# Editing a minibinder against a bacterial dTTP/UTP pyrophosphatase

The target is a bacterial dTTP/UTP pyrophosphatase, and the starting design is a helical minibinder of 65 residues. Every structure and binding effect described here comes from computation, not experiment.

Target: MIHLASNSPRRKELLQQMGVSFKVIPQYAEEIHQLNESPETFVSRLALDKAIDGLSRQLNQKIPVLGSDTAVILNGTILGKPEDKEQAITMLLSLSEQTHQVITAVALINEQKTEQILSKTDVSFSKLSRSMCEKYWQSGEPPDKAGSYGIQGQGALFIRNINGSYSGVMGLPIYETRILLNKFNIHVL

Starting design: SDERVEAILREFARGRFEPRQLVAIYNLGKEEAPRVLRRLLEHPDPGIRDAARRMLRPVERMAAQ

A model of the two together, with the target as the first chain:
């Protein structure tokens, strides 16, 4: 049994796929970028901040809390969620014919132990037209996704190749998550 | 305990936290983590002071339980 400090449907789905018993708990960590913080440090810190905030609010601090954060990185810049349609199209066009990184950090913490792991995946896009991006926006997939796309749905049509973790791009790298779970004596398979 | 705390404090030379340092601080546990974070509130770098302040909030909440 673990607690998940995330409302992400994708992370819930991936934990279910792993066969991990879990309960969703609230967390209210601030997502503020610190001065001179690299993307790797930012994502890792946010995953830890979410996990520790969730742990600090639960009565049984022996139950491990999983926190996670995912960032899309193009040329050293973190691409957030789009504010509107035009920003989403601009973001998607900036990724056209580029290889960008998706970085997901996972933190697992209880009162006795803190562990964290990082997953980096290179994602290569094909050439995108504005028309393709407009149709994709109409699908409803972009608004809640970093980089304005998700690998699980129609966004997969843009992806020529990945080098890394498919589940990491979705938002929870299950291979690395299993490594963390083992450190807490939680075994799957 | 005091030696682990001093080793962690010696690692702060760059004005930001690295992932290993964050994990190391949290792994000190409910009693020692607040002590390290409180000493970091006096760090000469304002970025470190701000980060320590943010980390201290949930850690103190945990310790109060």
């Amino acid at each position: 049994m673990i607690h998940l400090a995330s409302n992400s449907p994708r992370r819930k789905e991936l934990l279910q796929q792993m066969g991990v018993s879990f309960k969703v708990i609230p967390q209210y960590a601030e997502e503020i970028h610190q001065l001179n913080e690299s993307p790797e440090t930012f994502v890792s810190r946010l995953a830890l901040d979410k996990a520790i905030d969730g742990l600090s609010r639960q009565l049984n601090q022996k139950i491990p809390v999983l926190g996670s954060d995912t960032a899309v990185i193009l040329n050293g810049t973190i691409l957030g969620k789009p504010e509107d349609k035009e920003q989403a199209i601009t973001m998607l066009l900036s990724l056209s014919e580029q290889t960008h990184q998706v970085i997901t950090a996972v933190a697992l913490i209880n009162e006795q132990k803190t562990e964290q792991i990082l997953s980096k995946t290179d994602v290569s896009f094909s050439k995108l037209s504005r028309s393709m991006c407009e149709k994709y926006w109409q699908s409803g997939e972009p608004p809640d996704k970093a980089g304005s796309y998700g690998i699980q749905g129609q966004g997969a049509l843009f992806i020529r190749n990945i080098n890394g973790s498919y589940s990491g791009v979705m938002g929870l790298p299950i291979y690395e998550t299993r490594i963390l779970l083992n450190k807490f004596n939680i075994h799957v398979l | 305990s005091d030696e682990r705390v001093e080793a962690i404090l010696r690692e702060f030379a760059r004005g930001r936290f690295e992932p290993r340092q964050l994990v190391a601080i949290y792994n000190l546990g409910k009693e020692e983590a607040p002590r390290v974070l409180r000493r970091l509130l006096e760090h000469p770098d304002p970025g470190i002071r701000d980060a320590a302040r943010r980390m201290l909030r949930p850690v103190e909440r945990m310790a109060a339980q």

The binder lies against the target through its second and fourth helices. On helix 2, P19, L22, V23 and Y26 cover a surface that includes target T41, R45, L48 and I52, while N27 hydrogen-bonds to the strand backbone at target T114. In the following loop, K30 pairs with target E111. Helix 4 runs from target Q34 toward target S56 and Q61.

Each mutant is made from the current lead, the best design so far, and compared with it.

## The two contact helices

P58Y replaces a helix 4 proline that rests against target I52. Predicted binding is much weaker, and the mutant cannot be placed reliably on the target. The compact proline may suit this spot better than a large aromatic ring, and the starting design is kept.

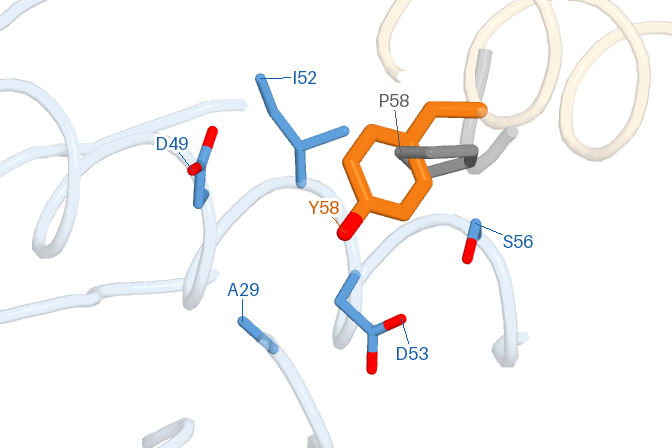
P58Y near target D49, I52 and D53, with the old side chain gray, the new one orange and target residues blue. Throughout, dashed lines are the polar contacts of just the one model drawn; a bond that most other predictions lack is treated as absent in the text.

P19A+G47T changes a proline lying against target T41 and S44 and a helix 4 glycine with no steady partner. This mutant has stronger predicted binding and becomes the current lead. A19 only grazes target T41, S44, L48 and Q116, T47 lightly brushes target Q34 and L35, and binder R61 loses its packing against target R57. These faint contacts do not explain the gain, and neither edit can be credited alone.

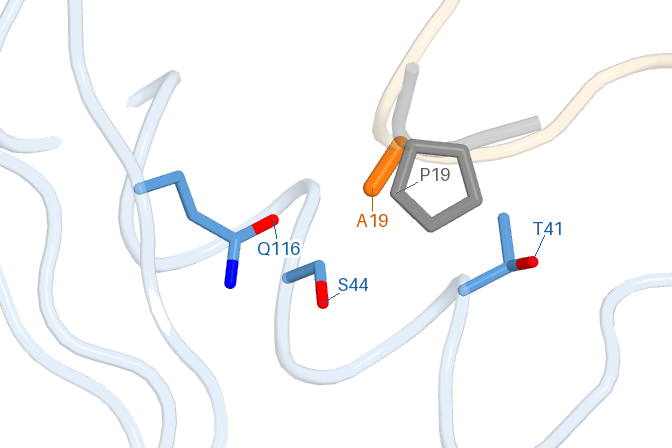
P19A with target T41, S44 and Q116.

E18Y+N27S alters a loop glutamate that skims target T41 and the asparagine bonded to the backbone of target T114. Predicted binding is far weaker, with no dependable binding geometry. Serine may be too short to reach that backbone, although the added tyrosine could also be responsible.

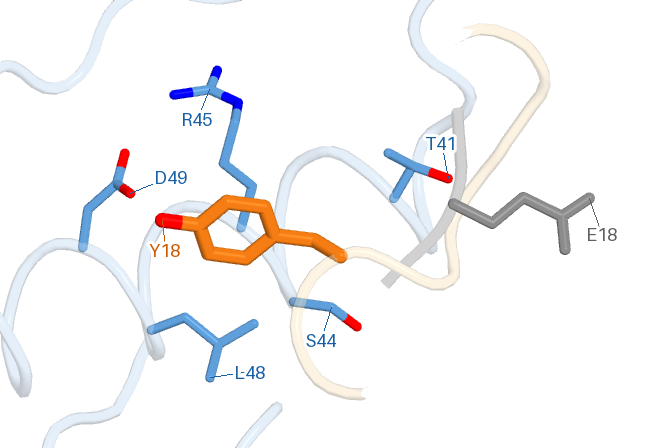
E18Y near target T41, S44 and R45, overlaid on the earlier design's pose.

A19K+R57N replaces the alanine beside target S44 and L48, along with a binder arginine in marginal contact with target E30. The result is much weaker predicted binding and an uncertain placement. A long, charged lysine may be hard to accommodate at position 19, but its effect cannot be separated from the loss of the arginine.

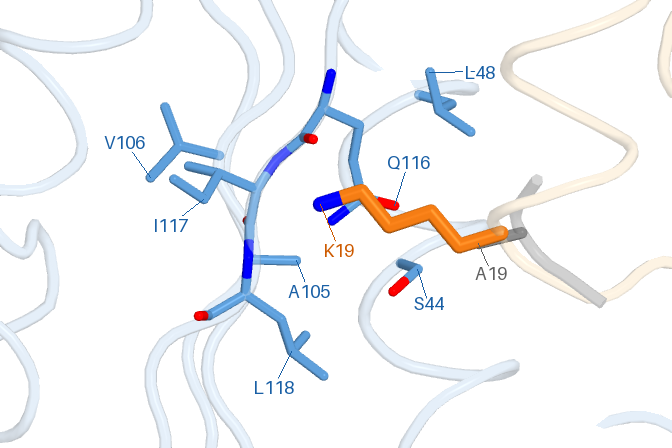
A19K near target S44, L48 and Q116, overlaid on the earlier design's pose.

Y26N+A51W removes a ring that covers target L48, I52 and T114 and enlarges an alanine just within reach of target Q34. Again predicted binding is far weaker, and no trustworthy complex emerges. Asparagine probably cannot cover the same nonpolar surface, and tryptophan may crowd helix 4.

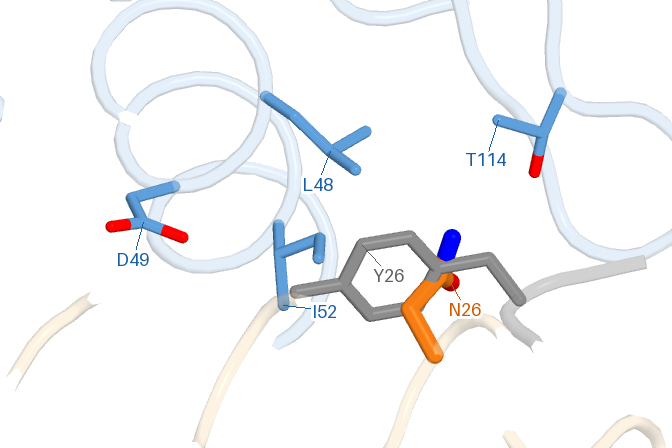
Y26N with target L48, I52 and T114.

## Around target Q34 and R45

A51Q changes only that alanine near target Q34. Predicted binding is much stronger, and the mutant takes over as the current lead. Q51 hydrogen-bonds to target Q34 and D49 and lies against target R45. Elsewhere, binder F17 gains contact with target Q34, while binder Y26 and R54 lose their packing against target L48 and Q34, respectively. Glutamine's reach and its neutral amide, which can both donate and accept hydrogen bonds, likely suit this mixed polar patch.

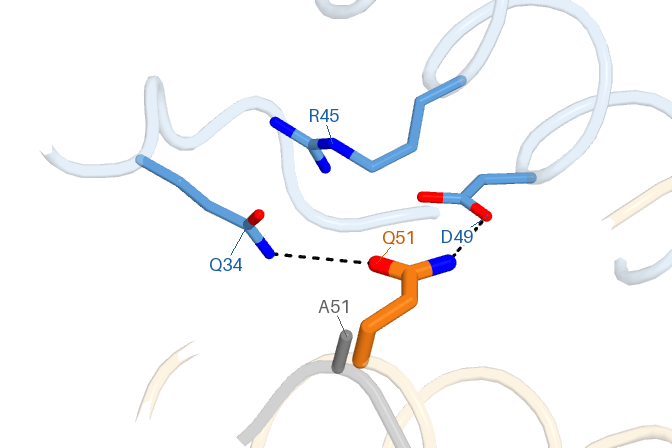
A51Q with target Q34, R45 and D49.

R20E+D50S+R54L edits two residues without steady target contacts and an arginine, R54, that sits near the like charge of target R45. Together they give stronger predicted binding, and all three are carried forward. E20 still has no regular partner, but S50 hydrogen-bonds to target Q34 and L54 meets target I32. Binder F17 also gains target E37, while binder L22 loses target L48. Relief of charge repulsion and the new contacts are plausible causes, though their shares are unknown.

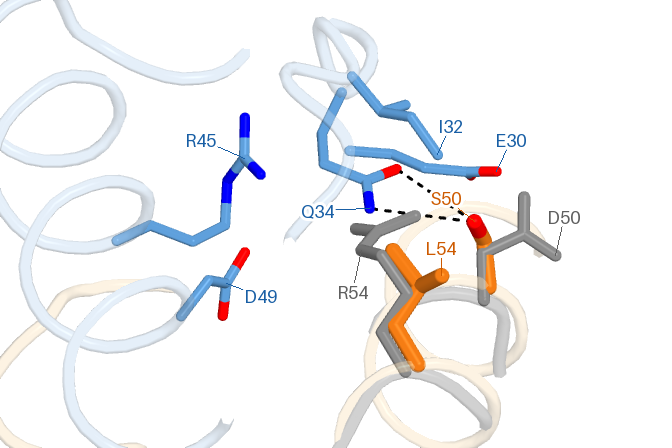
R54L and D50S with target I32, Q34 and R45.

## The end of helix 4 and the central contacts

R61H+M62E replaces an arginine hydrogen-bonded to target S56 and a methionine nestled among target I52, L55, S56 and Q61. The pair makes predicted binding far weaker and leaves the binder's position unresolved. Glutamate would bring a charge onto a largely nonpolar patch, and histidine may lack the arginine's reach.

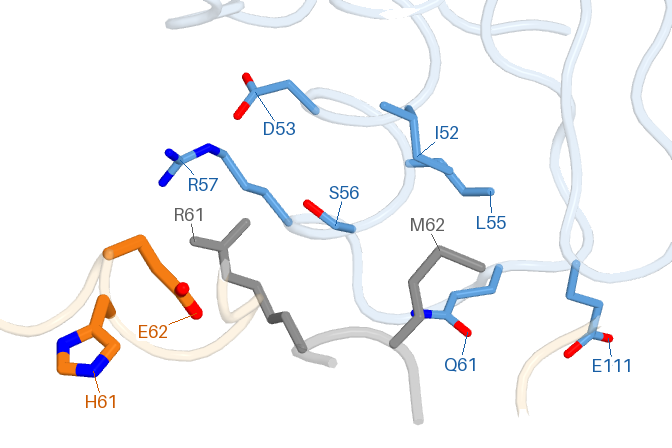
R61H and M62E near target I52, L55, S56 and Q61, overlaid on the earlier design's pose.

L22Y+P58Y+R61N changes the residues lying against target R45, I52 and S56, respectively. Predicted binding is much weaker than for the current lead. Y22 only skims target L48, Y58 contacts target I52 and D53, and N61 has no lasting partner. Binder E18 gains a hydrogen bond to target T41, but binder F17 loses its packing against target Q34, E37 and T41. Tyrosine can therefore be modelled at position 58, although the larger rings may shift the binder enough to disturb distant contacts.

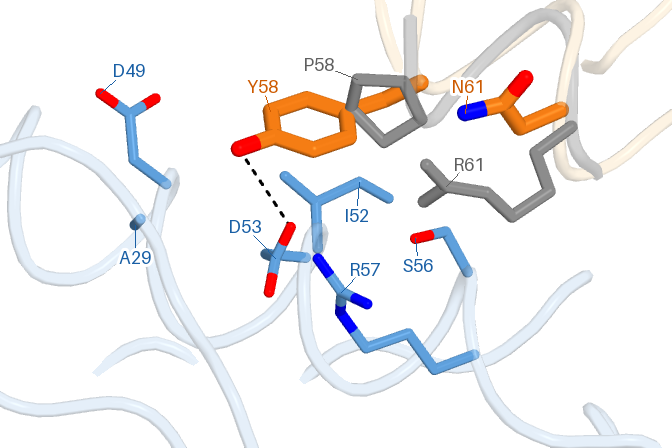
P58Y and R61N with target I52, D53 and S56.

V23T+L54K replaces a valine touching target L48 and T114 and the leucine against target I32. Here too, predicted binding is far weaker. T23 keeps target T114 but loses L48, and K54 forms a salt bridge with target E30 while restoring a positive charge near target R45. Binder F17 also loses target E37 and T41. The salt bridge apparently does not make up for the lost nonpolar contacts and renewed repulsion.

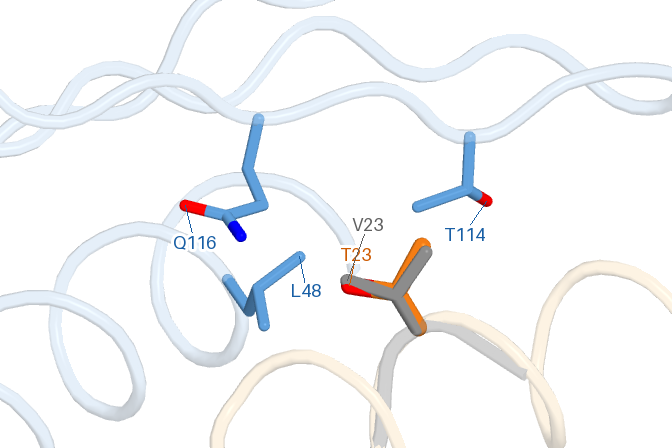
V23T with target L48, T114 and Q116.

## The loops and the polar patch

E18H+Q51D+Q65S alters the glutamate skimming target T41, the glutamine bridging target Q34 and D49, and the terminal glutamine bonded to target Q61. With these edits predicted binding is much weaker, and the docking is unreliable. Aspartate is shorter than glutamine, lacks its donor group and would put a negative charge near target D49. That is a likely cause, though the other edits may contribute.

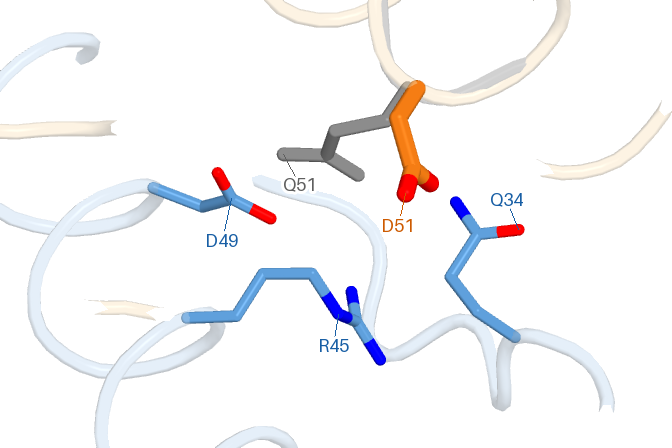
Q51D near target Q34, R45 and D49, overlaid on the earlier design's pose.

F17Y+E18R changes a loop phenylalanine that contacts target Q34, E37, T41 and R45, together with the glutamate near target T41. Stronger predicted binding makes this mutant the current lead. Y17 keeps its packing against target E37 and T41, though not Q34 or R45, and adds a hydrogen bond to target E37. R18 still only brushes target T41. The tyrosine hydroxyl offers the more obvious explanation, but an effect of the charge reversal cannot be excluded.

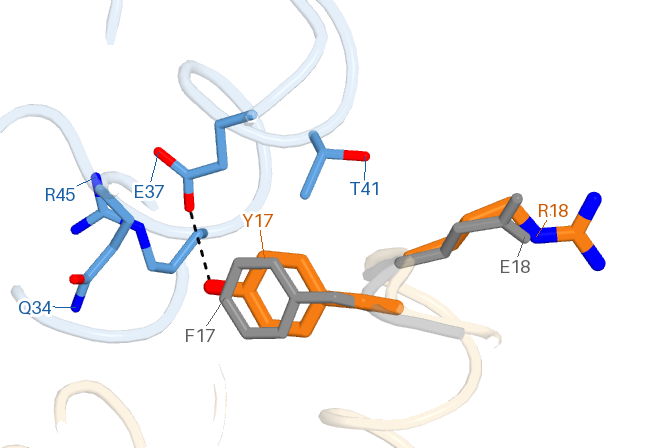
F17Y and E18R with target Q34, E37, T41 and R45.

## Along target L48, I52 and L55

M62F swaps the methionine among target I52, L55, S56 and Q61 for an aromatic residue. This single edit makes predicted binding much weaker. F62 contacts target Q61 and E111 and no longer covers target I52, L55 or S56. Binder L22 regains target L48, but binder Y17 loses its packing against target E37, binder K30 its salt bridge with target E111, and binder T47 a hydrogen bond to the backbone of target L35. The rigid ring probably cannot follow a surface that flexible methionine fits.

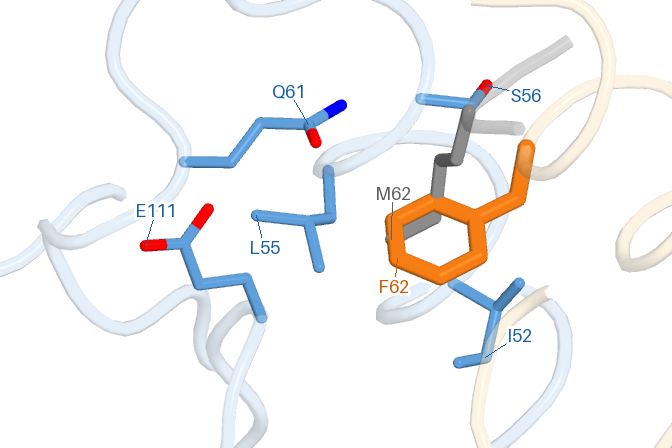
M62F with target I52, L55, S56, Q61 and E111.

V23Q replaces the valine between target L48 and T114. Predicted binding is far weaker, and the mutant has no well-defined position on the target. Taken with the earlier threonine mutant, this suggests that the site prefers a compact, nonpolar side chain.

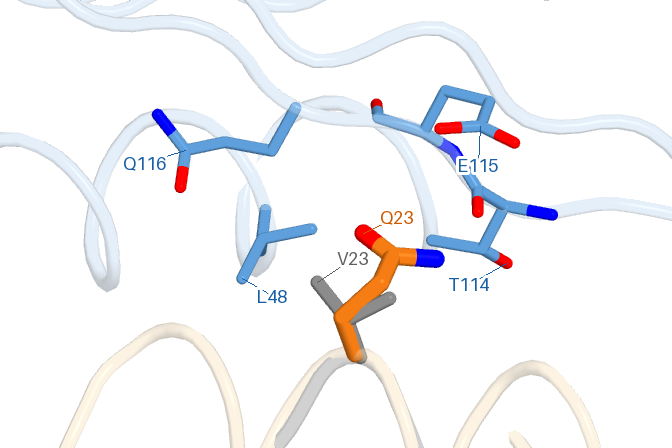
V23Q near target L48, T114 and Q116, overlaid on the earlier design's pose.

A19M+R57Y+M62F edits the alanine near target S44, the binder arginine near target E30 and the methionine against target I52 and L55. The combination yields much weaker predicted binding, without a reliable model of the complex. M62F is unfavorable by itself and may account for this, so little can be concluded about the other two edits.

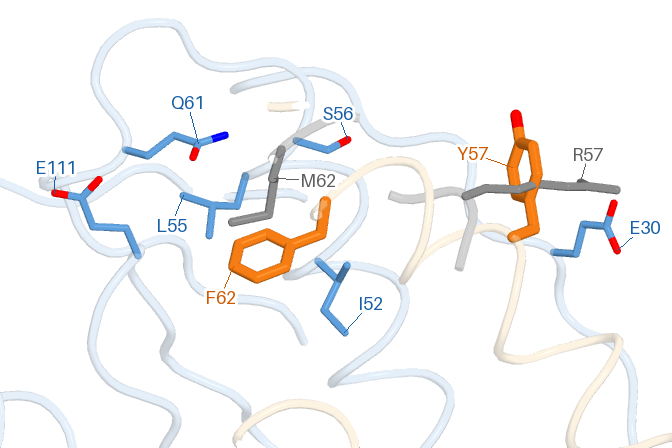
M62F and R57Y near target E30, I52 and L55, overlaid on the earlier design's pose.

## What the target favors

The best design overall carries F17Y+E18R+P19A+R20E+G47T+D50S+A51Q+R54L. Its predicted binding is much stronger than that of the starting design, and its interface is modelled with confidence.

Final design: SDERVEAILREFARGRYRAEQLVAIYNLGKEEAPRVLRRLLEHPDPTIRSQARLMLRPVERMAAQ

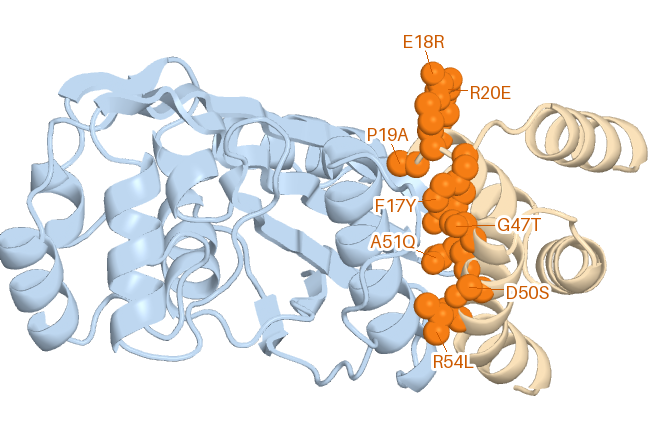
The final complex, with the target pale blue, the binder pale orange and side chains that differ from the start as orange spheres.

The predictions favor well-fitting nonpolar side chains along target L48, I52 and L55: compact valine at binder position 23, proline at 58 and flexible methionine at 62. Single edits support each of these choices. Binder Y26 and L22 extend this surface, while binder N27, K30, R61 and Q65 supply polar links to target T114, E111, D53, S56 and Q61. These residues were changed only in combinations or not at all, so their individual importance is less certain.

Around target Q34, the predictions favor neutral hydrogen-bonding groups, most clearly glutamine at binder position 51, which also reaches target D49. Binder T47 and S50 add bonds to the same loop, L54 covers target I32, and Y17 bonds to target E37, although each arrived with other edits.

The clearest things to avoid, according to the predictions, are aromatic rings at binder positions 58 and 62 and a longer polar residue at 23. Combined edits also argue, less firmly, against long side chains at 19, acidic residues at 51 or 62, and a positive charge at 54 beside target R45.